# Heavy-chain mutations against the DUF7716 domain-containing protein

The target is the DUF7716 domain-containing protein from Pseudomonadota.

Target sequence: MITIKGLADLIVHNVTATESKWYFVDKKFNNSLKDDILNSNYYIADDDEEEFDLEDNIKYKTFLDSATFQSIIYNKLEHHPNATTDQLLDAIIYYLKEDDFLD

Starting antibody, heavy then light chain, each numbered sequentially: VH: EVQLVESGGGLVQPGGSLRLSCAASGFFLKLFYIHWVRQAPGKGLEWVARILPLFDDIRYADSVKGRFTISADTSKNTAYLQMNSLRAEDTAVYYCARSEASSIQGNGAFDYWGQGTLVTVSS VL: DIQMTQSPSSLSASVGDRVTITCRASQDIFYKGKNNLAWYQQKPGKAPKLLIYWADSLESGVPSRFSGSGSGTDFTLTISSLQPEDFATYYCQQSNEDSITFGQGTKVEIK

This is the structural model for those sequences.
Amino acid sequence: MITIKGLADLIVHNVTATESKWYFVDKKFNNSLKDDILNSNYYIADDDEEEFDLEDNIKYKTFLDSATFQSIIYNKLEHHPNATTDQLLDAIIYYLKEDDFLD
Amino acid sequence: EVQLVESGGGLVQPGGSLRLSCAASGFFLKLFYIHWVRQAPGKGLEWVARILPLFDDIRYADSVKGRFTISADTSKNTAYLQMNSLRAEDTAVYYCARSEASSIQGNGAFDYWGQGTLVTVSS
Amino acid sequence: DIQMTQSPSSLSASVGDRVTITCRASQDIFYKGKNNLAWYQQKPGKAPKLLIYWADSLESGVPSRFSGSGSGTDFTLTISSLQPEDFATYYCQQSNEDSITFGQGTKVEIK
């Protein structure tokens, strides 16, 4: 299991991802809190067996799959190349709430 | 297609200044380390500086600290090297190069390089 | 800073020869679970080209005659069957959070 601390490290890790994977968070994670998205741990399974174990573990829950996460970030940067981390956070929160991209 | 294109090289007197540009295409410069690497005529490669714009993570080689400033303008997808107080030993071809920033999957190697731009510091 | 010393400084070889180049770090460069060593090829008037990362991982599009090995402080680049287009200077490079340094280079000349 790979553990990534914080949003900024997740973003730079995501740009190197070659396979679609789920990103997991702690069960207590709140999708509406900027501080949680910015500062929480993100977990990525090493293989399909571990991913099944994470899905079945009450301590964790799914956040976003890697392809969707990338699309949110890339859509924002295509429209606003100077987007700050806070503006990227807004785009993520918007997607989690509206199931749509914030330009 | 990933590309890096340097510009701004030229002839300058000792003590002078130049600004180099590294225009990136095919990727979001904000999400990668951008490096400057120089090569004096007939000599080897010397790393100069790096920036990761997402974190504003900047590092310099000791040989250029206090004289050179690396920066990025993400709206232009371009990195810069401001070179001040230039010396004869700064004469080199200056390359910009990219590396991946992931602490886990990043390999620290420079996967794409520009063509280089020549800086000559001479009286 | 970590010094990177390549050997030899130059060599001459024939097409088809097996060529080895060594790189020695002044201290262990194992960092965050990887040997953080890269190999580059540079032809005259051109930018360097990445061949190998993490000491032994072949970069995409690089011919399989190139391979890397080693760990800790001692590393080797091997060209299993030298081709005319392999005439170049080769550099090793280490990286960590604080420093990035290159070896002095090894010039490979074809007889």

Every structure and outcome below is a computed prediction; no binding has been measured, and whether any of these designs really binds is unknown.

## Trial 1: heavy-chain Glu100→Asp

Q: The reference is always the best design so far, here the starting antibody. Is the heavy-chain Glu100→Asp variant a stronger binder than the reference?

A: Yes, stronger, by prediction, and it becomes the new reference. Residue 100 sits in CDR-H3, where Glu100 packs against target Thr16. Asp100 keeps that packing and adds a hydrogen bond to Thr16. Nearby, heavy-chain Phe32 also reaches Thr16, and Gln105 gains hydrogen bonds to the side chain and backbone of target His13, while Ser102 gives up its own bond to His13. The shorter acid probably suits the space beside a small polar threonine better.

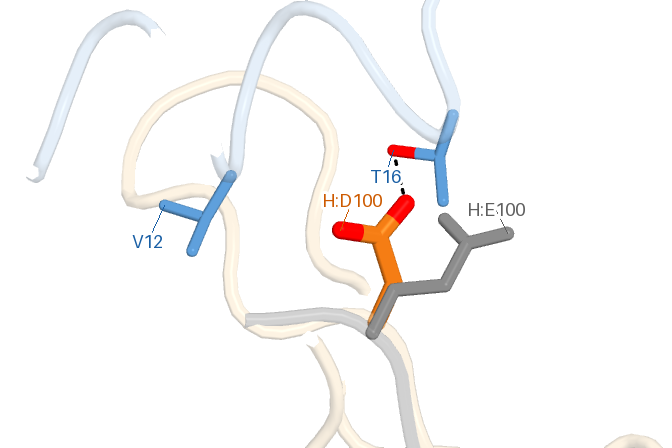
Close-up of heavy-chain Glu100→Asp, old side chain gray and new one orange, with target Val12 and Thr16 in blue. Only one of the repeated predictions is pictured each time, with dashes for its possible hydrogen bonds; only those that persist from model to model count as bonds in the text.

## Trial 2: heavy-chain Lys30→Thr and Leu54→Phe

Q: Could heavy-chain Lys30→Thr in CDR-H1 with Leu54→Phe in CDR-H2 give the binder a tighter hold on the target?

A: No, the predicted hold stays similar, and the reference is kept. Leu54 packs on target Ala8 and Ile11; Phe54 keeps both and extends to Thr85 and Leu88. Lys30 makes only light contact with target Leu77, Pro81 and Ala83, and Thr30 loses the touch on Ala83. The wider aromatic contact may be offset by the loss of lysine, but this pair cannot separate the two.

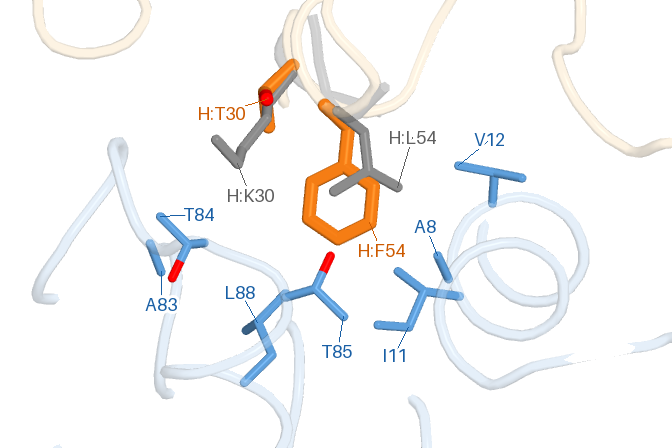
Close-up of heavy-chain Leu54→Phe and Lys30→Thr, with target Ala8, Ile11, Val12, Ala83, Thr84, Thr85 and Leu88.

## Trial 3: heavy-chain Phe28→Leu and Phe32→Tyr

Q: Categorise heavy-chain Phe28→Leu with Phe32→Tyr, both in CDR-H1: affinity-enhancing, affinity-reducing, or affinity-neutral.

A: Affinity-reducing, and strongly so, by prediction; the reference stays. In the reference, Phe28 lies against target Tyr74, Leu77 and Glu78, and Phe32 against Val15 and Thr16. The model cannot place either replacement with confidence, so there are no new contacts to reason from. Leucine removes an aromatic ring and tyrosine brings a polar group towards Val15; either could contribute.

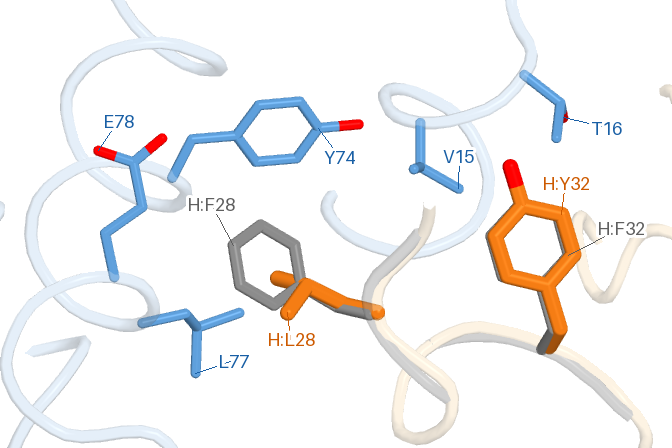
Close-up of heavy-chain Phe28→Leu and Phe32→Tyr, laid onto the earlier design's pose, with target Val15, Thr16, Tyr74, Leu77 and Glu78.

## Trial 4: heavy-chain Ser102→Tyr and Ile104→Val

Q: Gain, loss or no change from heavy-chain Ser102→Tyr with Ile104→Val, both in CDR-H3?

A: Loss, a large one by prediction, so the reference stands. Tyr102 still packs on target His13, as Ser102 does, but the whole pose shifts. Val104 leaves Ile2 and His13 for Asp9. Asp100 loses its hydrogen bond to Thr16, Ala101 its packing on Val12, and Gln105 its bond to the His13 backbone. The bulk of tyrosine may be what displaces the loop, though the valine changed with it.

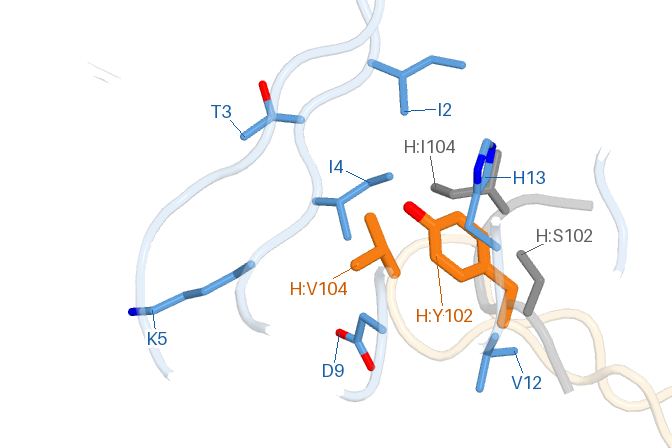
Close-up of heavy-chain Ser102→Tyr and Ile104→Val, with target Ile2, Thr3, Ile4, Lys5, Asp9, Val12 and His13.

## Trial 5: heavy-chain Phe55→Leu and Ala101→Val

Q: Tell me whether heavy-chain Phe55→Leu in CDR-H2 with Ala101→Val in CDR-H3 affects how the binder binds the target.

A: It seems to: predicted binding weakens greatly, and the reference remains. Leu55 still packs on target Ala8, as Phe55 does. Ala101 rests on Val12, whereas Val101 only grazes Thr16. Asp100 loses both its packing and its hydrogen bond at Thr16, and Leu31 trades Ile11 for Tyr74. The larger side chain at 101 may crowd the loop, but the loss cannot be assigned to one mutation.

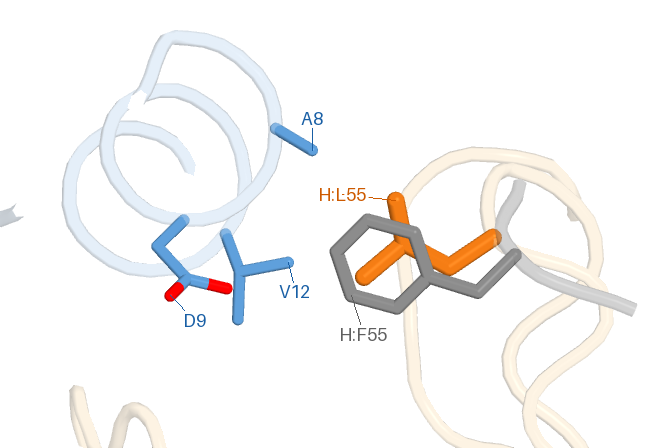
Close-up of heavy-chain Phe55→Leu, with target Ala8, Asp9 and Val12.

## Trial 6: heavy-chain Phe55→Tyr and Ala101→Ser

Q: Is the heavy-chain Phe55→Tyr, Ala101→Ser variant a stronger binder than the reference?

A: No, weaker, by prediction; the reference is unchanged. Tyr55 keeps the packing on target Ala8 and adds hydrogen bonds to the side chain and backbone of Asp9. Against that, Ser101 has only slight contact with Val12, and two framework hydrogen bonds to target Asn82 disappear, one from Thr74 and one from the backbone of Ser75. Polar serine is probably a poorer partner for Val12 than alanine, though the pair leaves each share open.

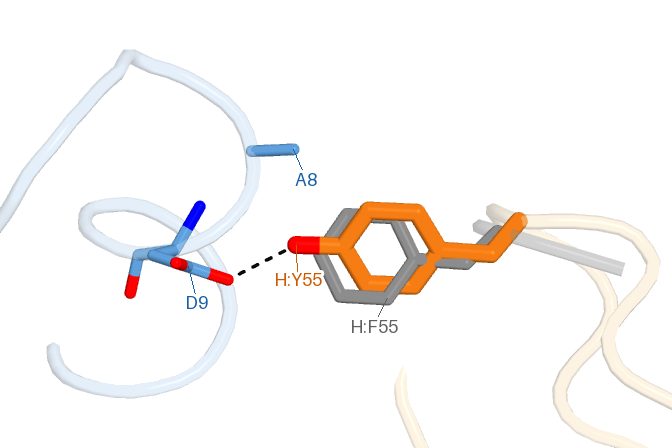
Close-up of heavy-chain Phe55→Tyr, with target Ala8 and Asp9.

## Trial 7: heavy-chain Ser102→Phe

Q: Could heavy-chain Ser102→Phe, alone in CDR-H3, give the binder a tighter hold on the target?

A: No, a much looser hold is predicted, and the reference stays. Ser102 packs on target His13; Phe102 finds no lasting contact at all. The pose shifts, costing Asp100 its hydrogen bond to Thr16, Ile104 its packing on Ile2, and Gln105 its bond to the His13 backbone. The likely reason is size: a large ring does not fit where a small serine sits.

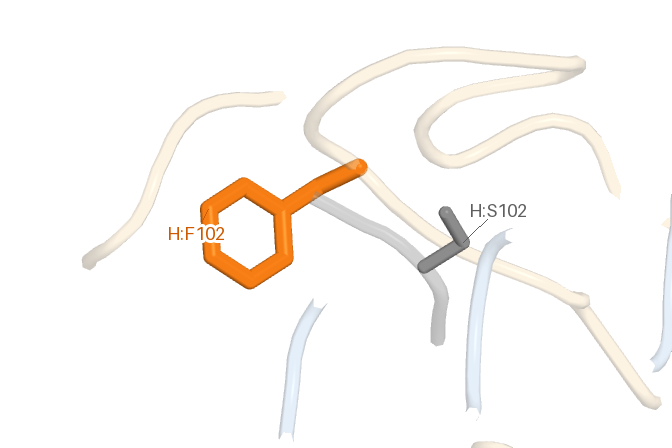
Close-up of heavy-chain Ser102→Phe, the old binder laid onto the new pose, with no target residue close enough to be drawn.

## Trial 8: heavy-chain Leu31→Val and Ile104→Thr

Q: Categorise heavy-chain Leu31→Val in CDR-H1 with Ile104→Thr in CDR-H3: affinity-enhancing, affinity-reducing, or affinity-neutral.

A: Affinity-reducing, by prediction; the reference is retained. Leu31 packs on target Ile11, Val15 and Leu77, and the shorter Val31 no longer reaches Leu77. Ile104 packs on Ile2 and His13, and Thr104 keeps only Ile2. Both replacements probably bury less nonpolar surface, and their effects are not separated.

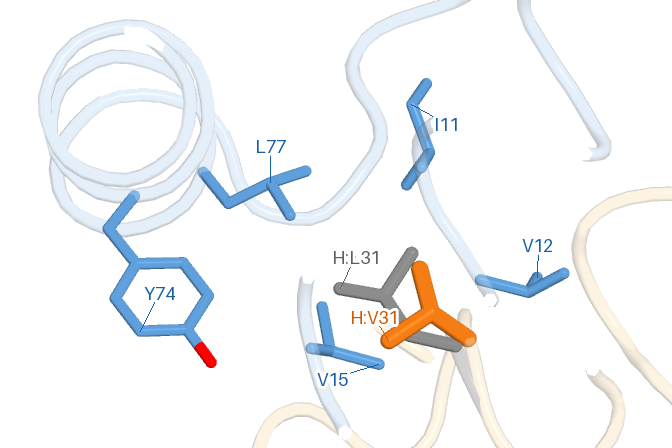
Close-up of heavy-chain Leu31→Val, with target Ile11, Val12, Val15, Tyr74 and Leu77.

## Trial 9: heavy-chain Ile104→Phe

Q: Gain, loss or no change from heavy-chain Ile104→Phe in CDR-H3?

A: Loss, by prediction, and the reference holds. Phe104 stays on target Ile2 and adds Thr3 and Ile4, but gives up His13. It touches more target residues than Ile104 does and still ranks lower, so the contacts alone do not explain the result.

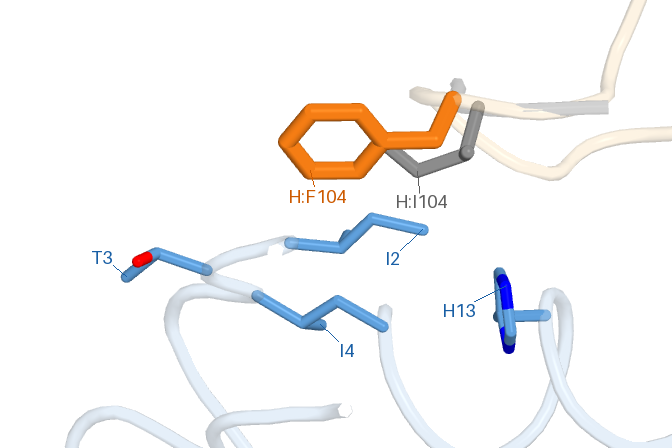
Close-up of heavy-chain Ile104→Phe, with target Ile2, Thr3, Ile4 and His13.

## Trial 10: heavy-chain Phe28→Tyr and Ile104→Glu

Q: Tell me whether heavy-chain Phe28→Tyr in CDR-H1 with Ile104→Glu in CDR-H3 affects how the binder binds the target.

A: It seems to: predicted binding weakens, and the reference is kept. Tyr28 holds on to target Tyr74 and Leu77 but loses Glu78. Glu104 still packs on Ile2 but not His13, and Leu31 lets go of Ile11. A charged side chain against nonpolar Ile2 is a likely handicap, though Tyr28 may share the cost.

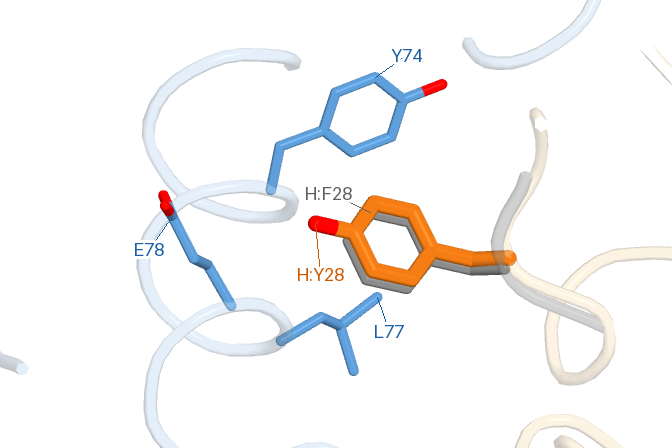
Close-up of heavy-chain Phe28→Tyr, with target Tyr74, Leu77 and Glu78.

## Trial 11: heavy-chain Ala101→Pro and Ser102→Asn

Q: Is the heavy-chain Ala101→Pro, Ser102→Asn variant, altered twice in CDR-H3, a stronger binder than the reference?

A: No, far weaker, by prediction; the reference stays. Pro101 keeps the packing on target Val12. Asn102 stays on His13 and even adds hydrogen bonds to the His13 backbone and to Thr16. Meanwhile Gln105 loses both of its hydrogen bonds to His13, and Leu31 swaps Ile11 for Tyr74. These exchanges do not clearly account for so large a drop.

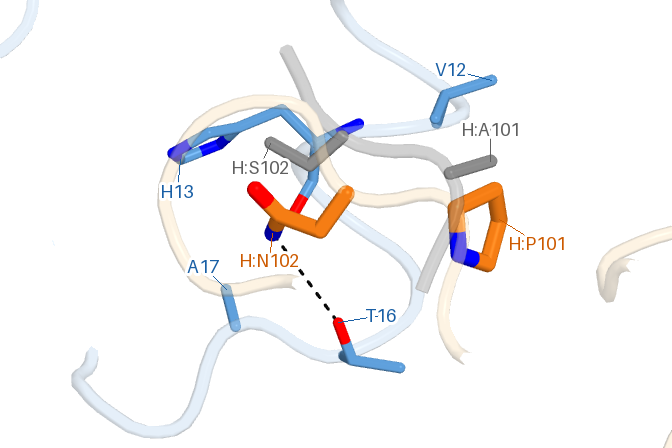
Close-up of heavy-chain Ser102→Asn and Ala101→Pro, with target Val12, His13, Thr16 and Ala17.

## Trial 12: heavy-chain Leu52→Ile and Leu54→Phe

Q: Could heavy-chain Leu52→Ile with Leu54→Phe, both in CDR-H2, give the binder a tighter hold on the target?

A: Yes, a much tighter hold is predicted, and this variant becomes the new reference. Phe54 keeps Leu54's packing on target Ala8 and Ile11 and adds Val12, Thr85 and Leu88. Phe55 also reaches Val12, Ser102 hydrogen-bonds to His13, and Ile104 gains Ile4. Residue 52 has no lasting target contact before or after. The larger aromatic ring covering more nonpolar surface is the likelier source, but Ile52 is not tested alone.

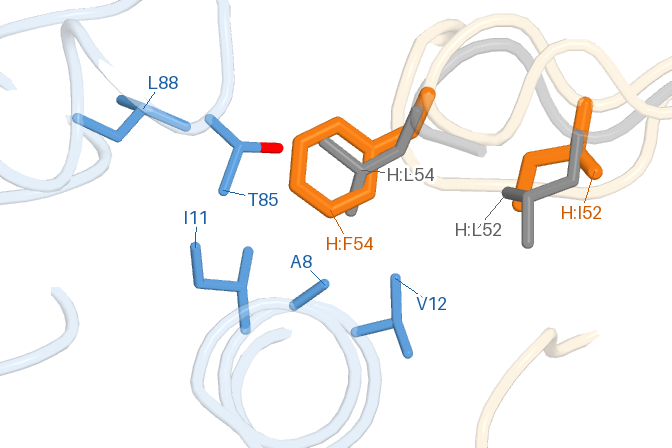
Close-up of heavy-chain Leu54→Phe and Leu52→Ile, with target Ala8, Ile11, Val12, Thr85 and Leu88.

## Trial 13: heavy-chain Lys30→Thr and Ile104→His

Q: Categorise heavy-chain Lys30→Thr in CDR-H1 with Ile104→His in CDR-H3: affinity-enhancing, affinity-reducing, or affinity-neutral.

A: Affinity-reducing, by prediction; the reference is unchanged. Lys30 hydrogen-bonds to the backbone of target Ala83, and Thr30 merely brushes Leu77 and Pro81. His104 keeps Ile2 and Ile4 and gains a hydrogen bond to the Thr3 backbone, but loses His13. The backbone of Ser75 also loses its bond to Asn82. The shorter threonine probably cannot replace lysine's reach, though His104 may matter too.

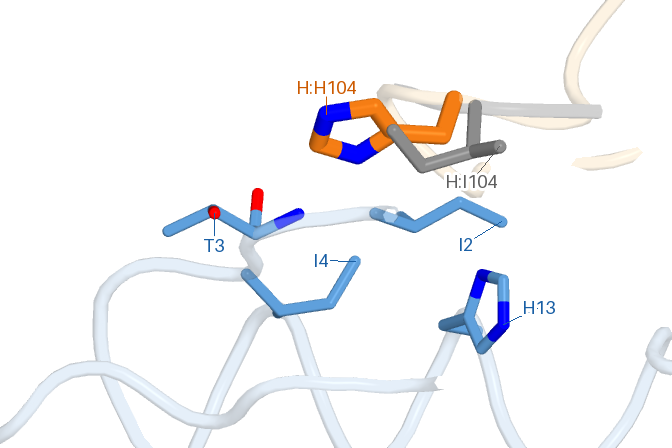
Close-up of heavy-chain Ile104→His, with target Ile2, Thr3, Ile4 and His13.

## Trial 14: heavy-chain Lys30→Thr

Q: Gain, loss or no change from heavy-chain Lys30→Thr on its own?

A: Loss, by prediction, and the reference stays. The hydrogen bond from Lys30 to the Ala83 backbone goes, leaving Thr30 in faint contact with target Leu77 and Pro81. With nothing else mutated, the drop belongs to this position, and the lost bond is its likeliest cause.

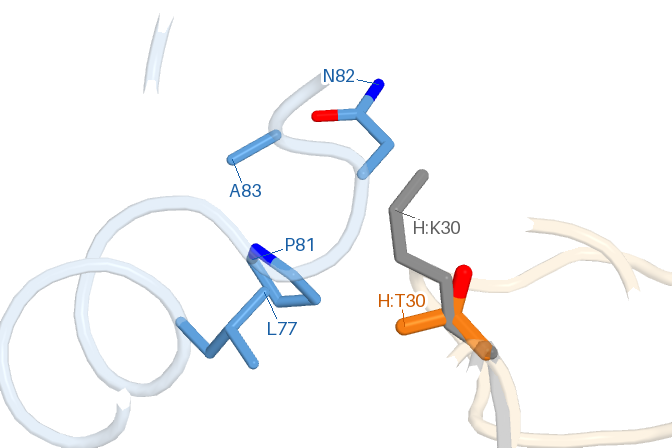
Close-up of heavy-chain Lys30→Thr, with target Leu77, Pro81, Asn82 and Ala83.

## Trial 15: heavy-chain Gly106→Arg

Q: Tell me whether heavy-chain Gly106→Arg in CDR-H3 affects how the binder binds the target.

A: It doesn't appear to: predicted binding is about the same, and the reference is kept. Neither Gly106 nor Arg106 makes lasting contact with the target. Neighbouring Gln105 loses hydrogen bonds to the His13 backbone and to Thr16, and the contacts do not show why this costs nothing overall.

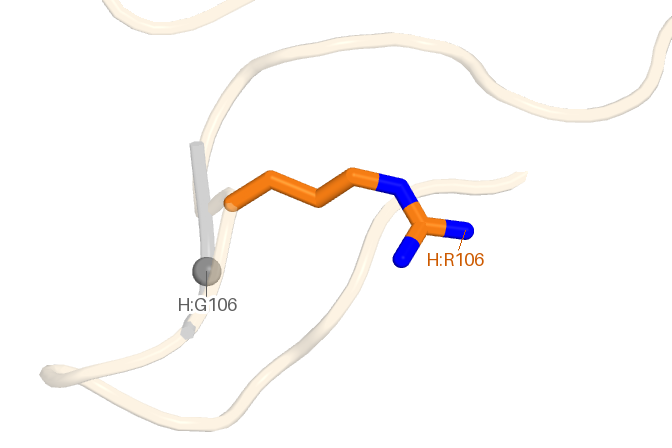
Close-up of heavy-chain Gly106→Arg, with no target residue close enough to be drawn.

## The final design

The best design is the reference set in trial 12, carrying heavy-chain Glu100→Asp, Leu52→Ile and Leu54→Phe. It is predicted to bind far better than the starting antibody.

Final antibody, heavy then light chain: VH: EVQLVESGGGLVQPGGSLRLSCAASGFFLKLFYIHWVRQAPGKGLEWVARIIPFFDDIRYADSVKGRFTISADTSKNTAYLQMNSLRAEDTAVYYCARSDASSIQGNGAFDYWGQGTLVTVSS VL: DIQMTQSPSSLSASVGDRVTITCRASQDIFYKGKNNLAWYQQKPGKAPKLLIYWADSLESGVPSRFSGSGSGTDFTLTISSLQPEDFATYYCQQSNEDSITFGQGTKVEIK

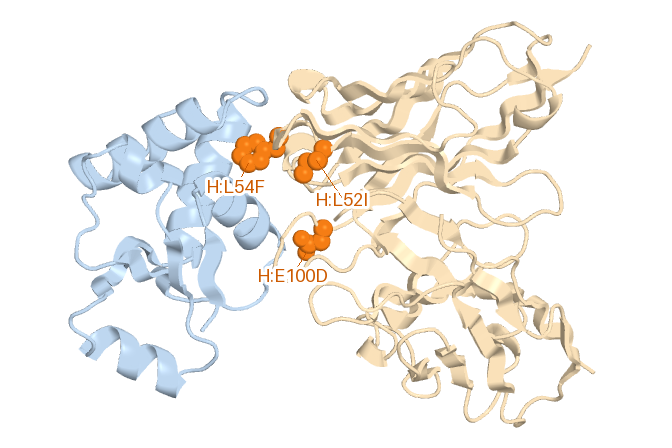
The whole final complex, target pale blue and binder pale orange, with the side chains that differ from the start as orange spheres.

## What this target wants from a binder

The modelled interface is carried by the heavy chain. The predictions favor large nonpolar side chains over the target's helical surface: Phe54 across Ala8, Ile11, Val12, Thr85 and Leu88, with Phe28, Leu31, Phe32 and Phe55 around it. Substitutes at those last four all rank lower, but always in pairs, so their individual worth is less certain.

In CDR-H3, they favor a short acid at 100 to bond Thr16, and a small residue at 102 beside His13, where phenylalanine alone is very costly. Ile104 suits the nonpolar patch at Ile2 and Ile4: phenylalanine alone ranks lower, as do valine, threonine, glutamate and histidine in pairs. Ala101 looks best left small and nonpolar, though it is never tested alone. At 30, lysine is favored for its bond to the Ala83 backbone.

What to avoid, then, is bulk at 102, loss of lysine at 30, and trusting a longer list of contacts by itself: several variants gain contacts and are still predicted to bind less well.